The target is an HPF/RaiA family ribosome-associated protein from Hydrogenophilus. Its site consists of exposed β-strands, bearing both hydrophobic and polar side chains, beside a helix rich in arginine.

Target sequence: MEQPKEKKGWFGLRRTKSALKRLPIEVVCSESNAPLQPEVEGRFRRLIAQVKGRVAWTRIKLLDVRDETGVLMKRCVVQMRLRHSPQVVFAVTAHSAREALAEASARLERVLARRLQQSVPVGV

Starting minibinder, 86 residues: MEKKKTFSSDEARIDAVLEVLEKLNEAEMSIQELPDGRIAVTLRLGKSPKDEDNATIYRFILPSKGITLEDLKELYKNIQKVINSL

In silico complex, binder last:
Amino acid sequence: MEQPKEKKGWFGLRRTKSALKRLPIEVVCSESNAPLQPEVEGRFRRLIAQVKGRVAWTRIKLLDVRDETGVLMKRCVVQMRLRHSPQVVFAVTAHSAREALAEASARLERVLARRLQQSVPVGV
Amino acid sequence: MEKKKTFSSDEARIDAVLEVLEKLNEAEMSIQELPDGRIAVTLRLGKSPKDEDNATIYRFILPSKGITLEDLKELYKNIQKVINSL
């Protein structure tokens, strides 16, 4: 839910106070991946900066999962809410965290290139 | 009578669907709330990971008034079946 809670006893819906310095990105790392959190933030923030104003919010998760044979793998989940376009979700699974992150960022670039070419104009 | 979990608010429905999509492998998906309140999940599958011009689009529609755990299980199964058919 993107609509901020605004509590008033009167008619004005209000967006709550402006989040003057909002991070457009939320990064969630499992404990084993916590040292990578700054790298994840930096990588995806740089990507998002290239499309300034078109991304409302992004969440990146870096998780441990097991494949069908029980091998421990790394999974990078990308969720991105775009302005004026459907929200994007995908995940990449790889043997290492850096592999998963590299592929996820490359895929996000391709997705953004396609989506921003196909964006539906505001309110039409 | 067994207690059923139903996700009814806009935020709860979107979050519940996103939780399902997080578990799915390797496919580009998008989620959109339609004007009538239904939720559309779109799955884009190409013949290769980089096939930008020849992807097939699949759509899965979820109800406007509430999404049950059974709805979510069915969504997961149906998307996974499509992904696995490649």

All structures and effects on binding described here came from computational prediction, not measurement.

In the starting model, the binder's first strand paired with a target strand, through backbone hydrogen bonds from Met29 and Ile31 to target Val89 and Gln87. Its first helix lay against the sheet, and the connecting loop reached target Arg75, Thr93 and the arginine-rich helix. Each mutant was built on, and compared with, the best design so far, called the reference.

## A27L + Q32N

A27L + Q32N was predicted to weaken binding. In the binder, loop residue Ala27 had grazed target Val89, Phe90 and Arg107, while strand residue Gln32 had rested on target Pro86. The mutant could not be placed reliably, so its contacts offered no explanation.

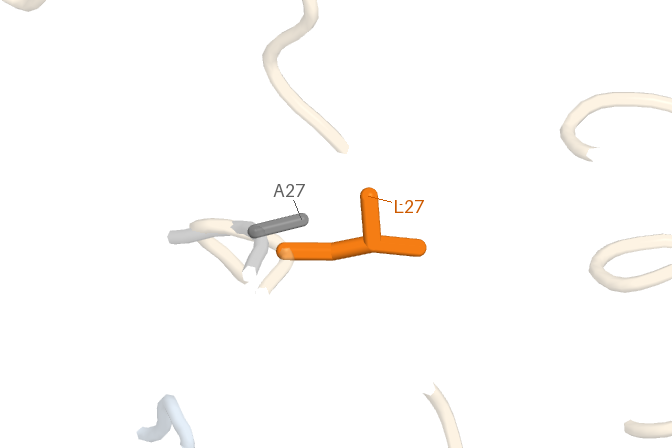
Close-up of A27L, with the old side chain gray and the new one orange; target residues, blue in other close-ups, are too distant to be drawn. Each close-up shows one of several predicted models, with close polar atoms joined by dashes; the text counts only contacts that most of the models share.

## M29L + S30T

M29L + S30T left predicted binding about the same and was not kept. Leu29 preserved the backbone bond to target Val89, and Thr30, like serine, only skimmed the target. Backbone bonds from the binder's loop to target Arg75 and Arg107 disappeared without an evident net cost.

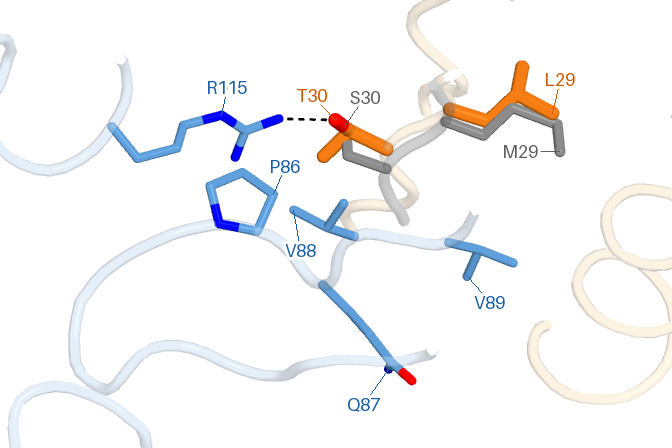
M29L and S30T with target Pro86, Gln87, Val88, Val89 and Arg115.

## L18T + K50R

L18T + K50R came out level in the prediction, leaving the reference unchanged. On the binder's helix, the shorter Thr18 still lay against target Gln79 but gave up Gln87. Neither side chain at loop position 50 engaged the target consistently, and binder Glu28 lost its salt bridge to target Arg115.

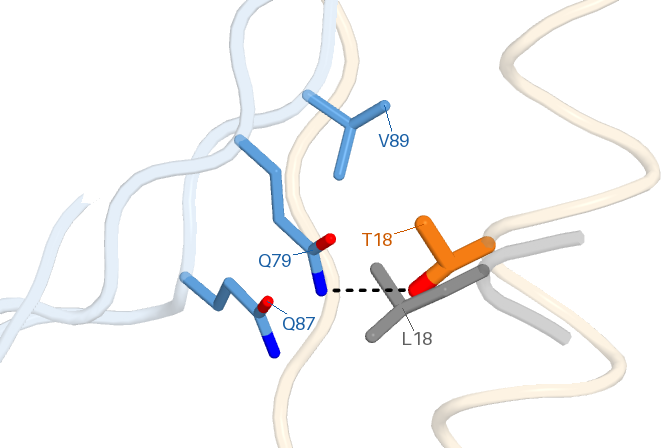
L18T with target Gln79, Gln87 and Val89.

## N25D + M29A

N25D + M29A was predicted to stabilize the complex and became the reference. In the binder's loop, Asn25 had hydrogen-bonded to target Arg75 and Thr93. Aspartate, similar in shape but negatively charged, kept the Thr93 bond and formed a salt bridge with Arg75, while a backbone bond to target Arg107 shifted from binder position 26 to 25. Ala29 paired with target Val89 as methionine had. The new charge pair was a plausible cause, although neither mutation was tested alone.

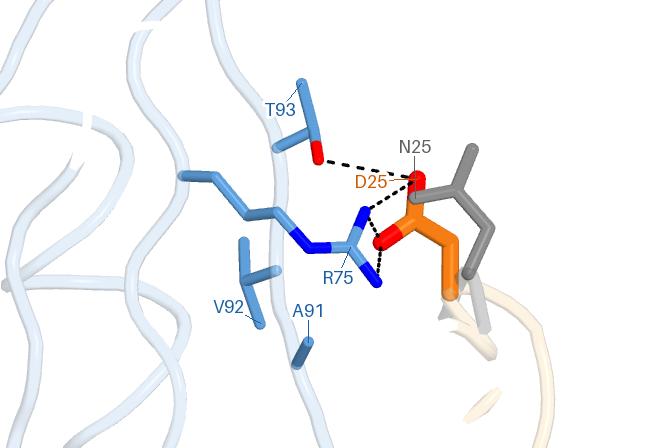
N25D with target Arg75, Ala91, Val92 and Thr93.

## L18K + E22L

L18K + E22L was expected to hurt. On the binder's helix, Lys18 exchanged packing against target Gln79 for a hydrogen bond to Gln87, and Leu22 gained contact with target Val89 but forfeited glutamate's salt bridge to Lys61. Binder Leu21, Lys23 and Ile31 also lost contacts, suggesting that the pair unsettled its neighbors in this background.

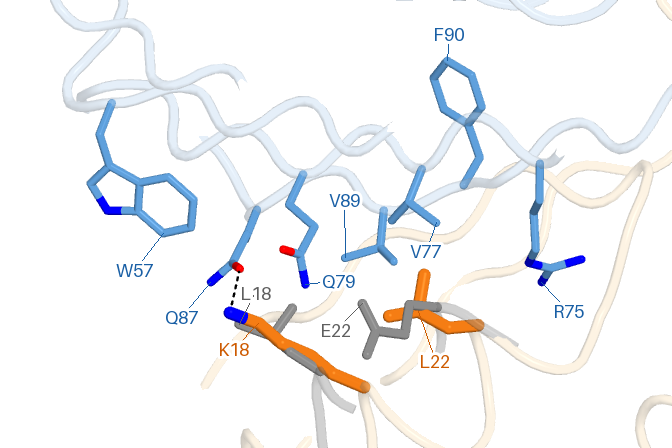
L18K and E22L with target Trp57, Arg75, Val77, Gln79, Gln87, Val89 and Phe90.

## D25L + K50Q

D25L + K50Q fell far behind in the prediction, with no dependable bound structure. Leucine could supply neither the salt bridge to target Arg75 nor the side-chain hydrogen bond to Thr93. Because binder Lys50 had only brushed target Arg110, removing Asp25 was the likelier cause.

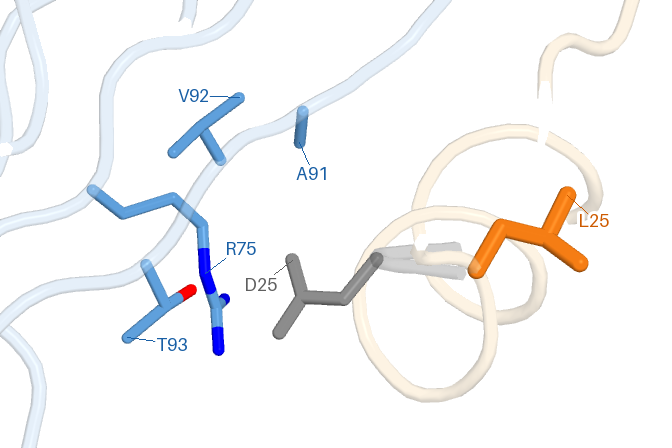
D25L with target Arg75, Ala91, Val92 and Thr93.

## L24N + A27L

L24N + A27L was predicted to destabilize the complex. In the binder's loop, Asn24 lost leucine's light contact with target Arg75 and Ala91, while Leu27 gained a backbone bond to target Arg107. Other losses included the salt bridge from binder Asp25 to Arg75, so the altered loop may have positioned that acid less well.

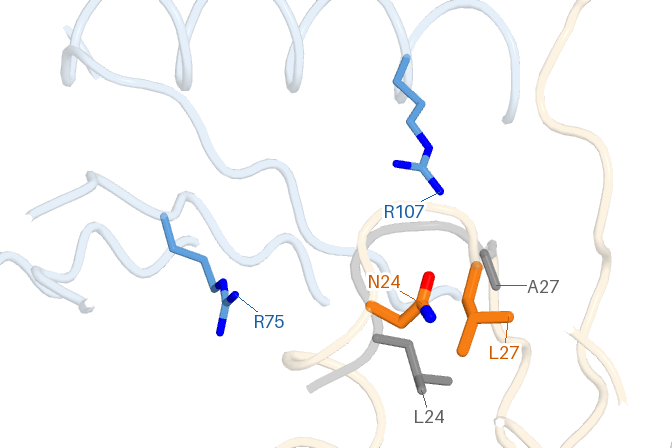
L24N and A27L with target Arg75 and Arg107.

## Q32N + R44Y

The Q32N + R44Y mutant came out behind in the prediction. Binder Asn32 still rested on target Pro86. Arg44, on the binder's second strand, had lain against target Arg114 despite their like charges, whereas tyrosine only grazed target Arg115. That packing may have been worth more than the relief from repulsion, though the shorter side chain at 32 could also have mattered.

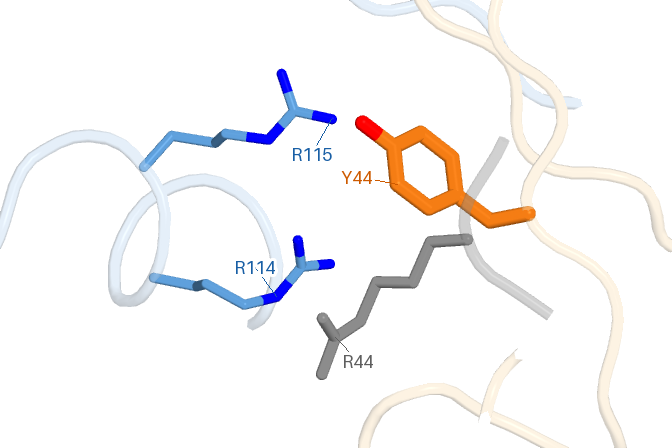
R44Y with target Arg114 and Arg115.

## E26D + A27V

E26D + A27V was predicted to strengthen binding and was carried forward. Binder Glu26 had lacked a lasting contact, but Asp26 formed a salt bridge with target Arg107 and a backbone-to-backbone bond with Ala91. Val27 touched the target only lightly, as alanine had. Together, the mutations may have shaped the loop to extend the strand pairing, outweighing the loss of backbone bonds from binder Glu22 and Lys23 to target Arg75.

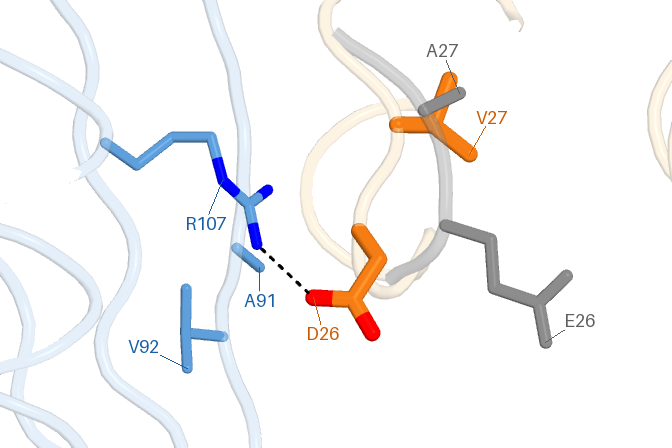
E26D and A27V with target Ala91, Val92 and Arg107.

## A29W + R44Y

A29W + R44Y was expected to hurt badly, and the binder had no trustworthy placement. Binder Ala29 had sat in the paired strand opposite target Val89, where tryptophan may have been too bulky. The mutant also removed Arg44, which had leaned on target Arg114, so the two effects could not be separated.

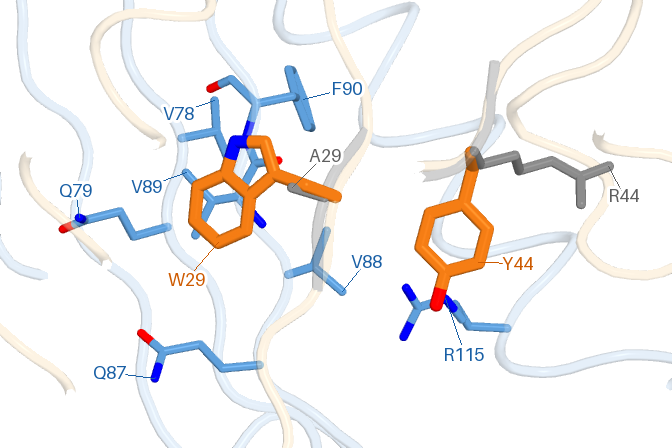
A29W and R44Y laid onto the earlier design's pose, with target Val78, Gln79, Gln87 to Phe90, and Arg115.

## E22R + S85E

E22R + S85E was predicted to destabilize the complex severely. Binder Glu22 had formed a salt bridge with target Lys61, and arginine put a positive charge beside that lysine while still contacting target Val77. Repulsion was a likely contributor, since Glu85, on the binder's second helix, made no persistent contact. Binder Glu28 also lost its bridge to target Arg115.

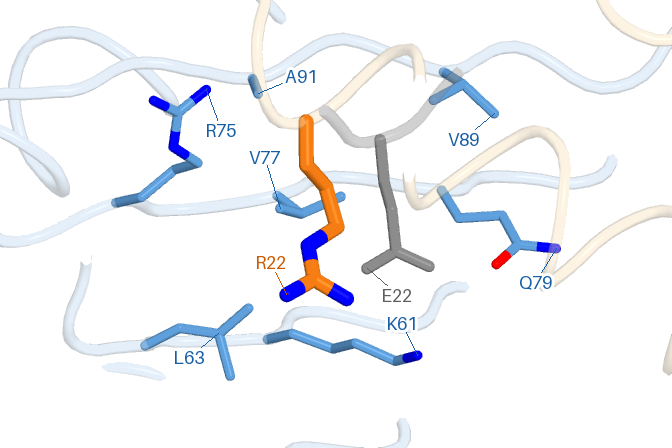
E22R with target Lys61, Leu63, Arg75, Val77, Gln79, Val89 and Ala91.

## V27I + I31F

With V27I + I31F, predicted binding weakened. Binder Ile27 remained in light contact with the target. Phe31 kept the backbone bond to target Gln87, but its packing moved from that residue to Val89, which binder Leu21 no longer contacted. The ring may have crowded the binder's helix away from the sheet.

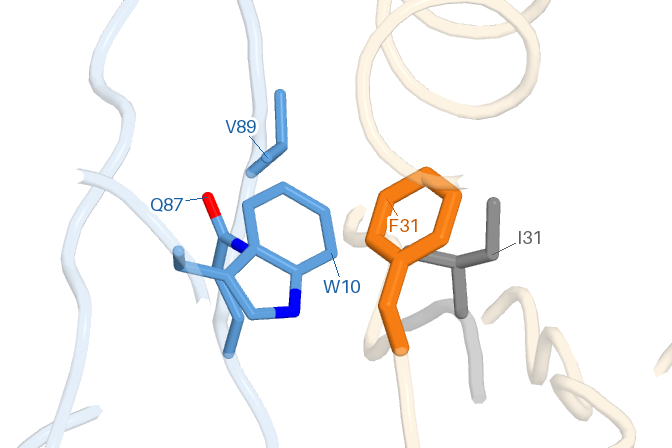
I31F with target Trp10, Gln87 and Val89.

## L18K + I31V

L18K + I31V came out ahead in the prediction and became the reference. Binder Lys18 retained packing against target Val89 and added a hydrogen bond to Gln87, despite approaching the like charge of target Arg59. Val31 kept the strand pairing but no longer packed against Gln87, and binder Glu22 gained a hydrogen bond to target Gln79. L18K had fared worse alongside E22L, so its value may have depended on its surroundings, including the smaller residue at 31.

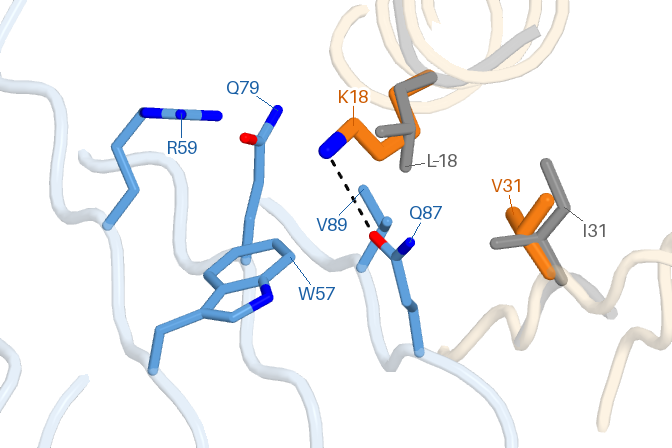
L18K and I31V with target Trp57, Arg59, Gln79, Gln87 and Val89.

## E22L + L24F

E22L + L24F was expected to help, and both mutations were kept. Binder Leu22 traded polar contacts with target Lys61 and Gln79 for a fit across hydrophobic Val77, Val89 and Phe90. The backbones of Leu22 and Phe24 both bonded to target Arg75. Meanwhile, binder Glu28 switched a salt bridge from target Arg115 to Arg107, and binder Leu21 came off Val89.

Covering the hydrophobic patch plausibly repaid the lost charge pair. However, Lys18 and Leu22 together had come out behind earlier, which suggested a role for Phe24 or the intervening changes at 26, 27 and 31.

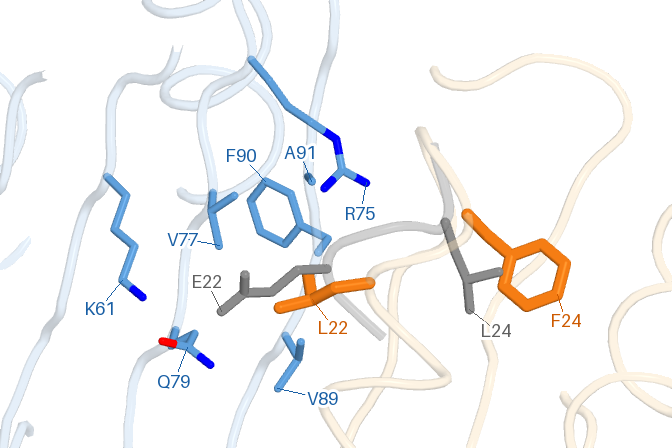
E22L and L24F with target Lys61, Arg75, Val77, Gln79, Val89, Phe90 and Ala91.

## V27A + A29S

V27A + A29S was predicted to weaken binding greatly. Binder Ala27 only skimmed the target, while Ser29 kept its backbone bond and brought a polar side chain against target Val89. Binder Asp25 gained hydrogen bonds, but Phe24, Asp26 and Glu28 lost their links to target Arg75, Ala91 and Arg107, respectively. Either a hydroxyl on a hydrophobic surface or a loop less constrained without valine could have contributed.

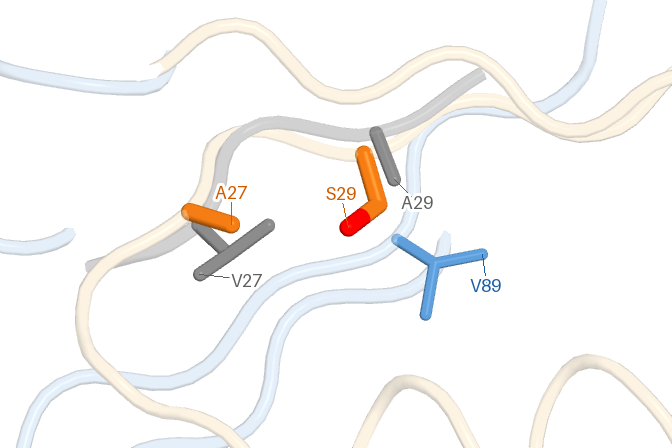
V27A and A29S with target Val89.

## D10F + D26V

The prediction put D10F + D26V far behind. Phe10, on the binder's first helix, only brushed target Arg81. Val26 lost the backbone pairing with target Ala91, and binder Asp25, Glu28 and Ser30 lost polar contacts with target Thr93, Arg107 and Arg115, respectively. These clustered losses suggested that aspartate at 26 had supported the loop's shape.

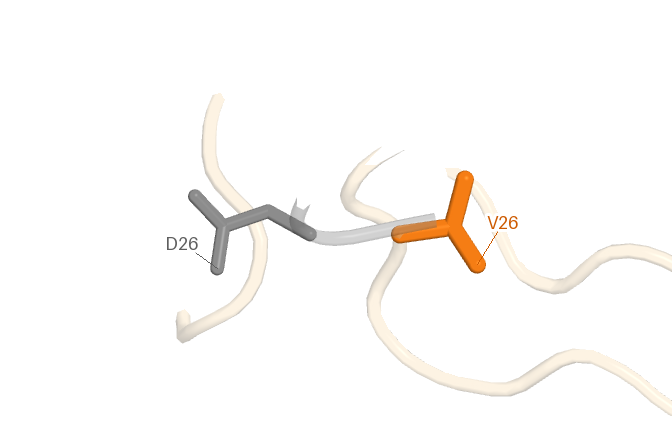
D26V with the old binder laid onto the new pose and no target residue near enough to be drawn.

## V31M + P49A

V31M + P49A was expected to hurt substantially. Binder Met31 kept the strand pairing and added packing against target Gln87. In the binder's later loop, Ala49 retained a backbone bond to target Arg110 but lost the one to Arg107. Links from binder Glu52 to Arg110 and from binder Phe24 to target Arg75 also went. Losing proline's rigidity may have loosened that loop, though methionine's bulk could have shared the blame.

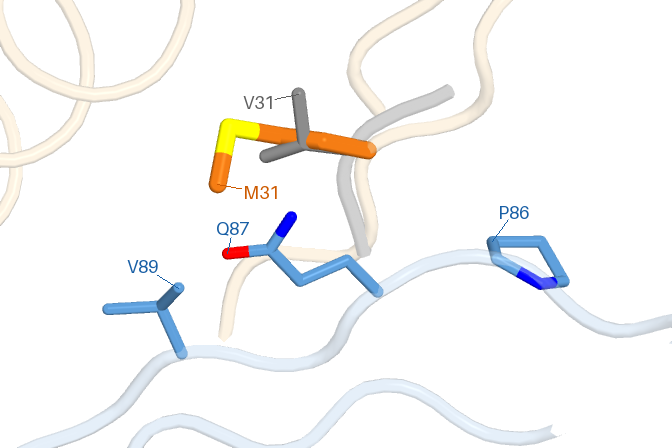
V31M with target Pro86, Gln87 and Val89.

## V31H + Q32R

V31H + Q32R was predicted to destabilize the complex sharply. Binder Val31 had paired with target Gln87, and Gln32 had rested on target Pro86. Larger polar side chains may have fitted this end of the strand poorly, but no reliable bound structure was available to show why.

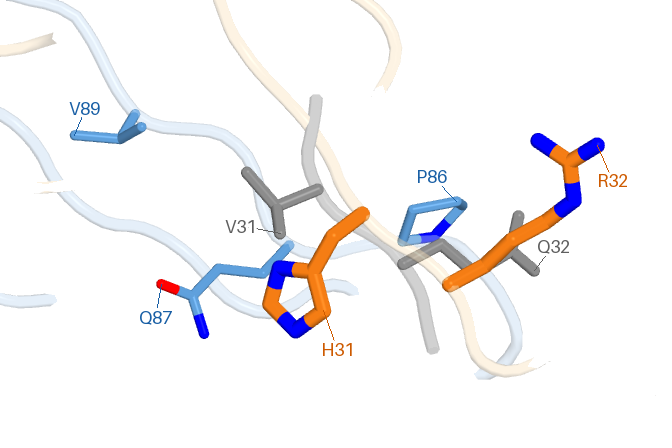
V31H and Q32R with target Pro86, Gln87 and Val89.

## L22I + K23F

L22I + K23F came out far behind in the prediction. On the binder's helix, Ile22 held on to target Val77 but lost Val89 and Phe90, while Phe23, like lysine, only grazed target Arg75. Binder Phe24 and Glu28 lost their links to target Arg75 and Arg107. Isoleucine branches closer to the backbone than leucine and probably spanned the patch less well, although its effect was not isolated.

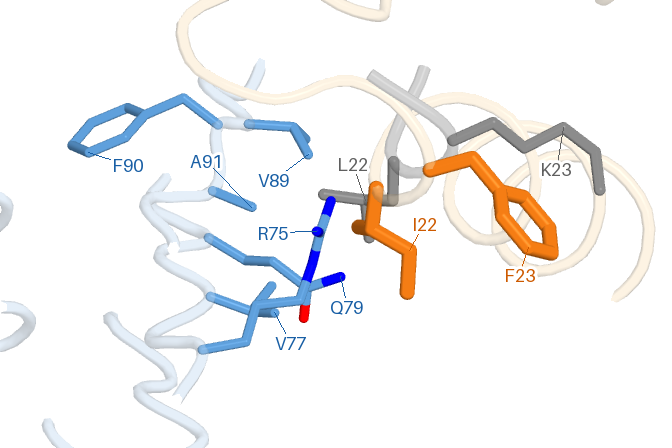
L22I and K23F with target Arg75, Val77, Gln79, Val89, Phe90 and Ala91.

## The resulting design

The best design carried L18K + E22L + L24F + N25D + E26D + A27V + M29A + I31V. It came out far ahead of the starting design in the prediction, with a confidently modelled interface.

Final sequence: MEKKKTFSSDEARIDAVKEVLLKFDDVEASVQELPDGRIAVTLRLGKSPKDEDNATIYRFILPSKGITLEDLKELYKNIQKVINSL

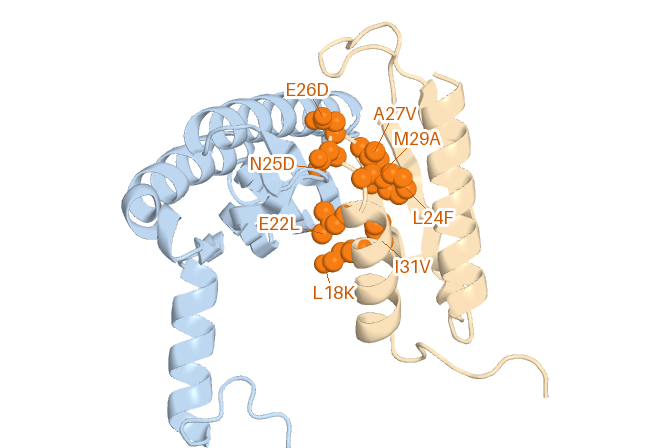
The whole final complex, with the target pale blue, the binder pale orange and the side chains that differ from the start as orange spheres.

## What the target wants

The predictions favored backbone pairing from binder positions 26, 29 and 31 to target Ala91, Val89 and Gln87, with compact side chains: aspartate, alanine and valine, respectively. On the binder's helix, they favored Leu22 over target Val77, Val89 and Phe90, and Lys18 reaching target Gln87. That pair came out ahead only in a background containing Phe24, Asp26, Val27 and Val31.

Toward the target's arginines, the predictions favored acidic loop residues. Binder Asp25 engaged target Arg75 and Thr93, Glu28 bridged target Arg107 and Arg114, and Glu52 bridged target Arg110 and Arg114, although neither glutamate was ever varied. Binder Gln32, Arg44 and Pro49 also made contacts, and every mutant that replaced one of them fell behind.

Since mutations came in pairs, the warnings remained inferences. In the binder, the predictions argued against arginine or isoleucine at 22, hydrophobic replacements for the aspartates at 25 and 26, leucine or isoleucine at 27 or a return to alanine there, tryptophan or serine at 29, and phenylalanine, methionine or histidine at 31.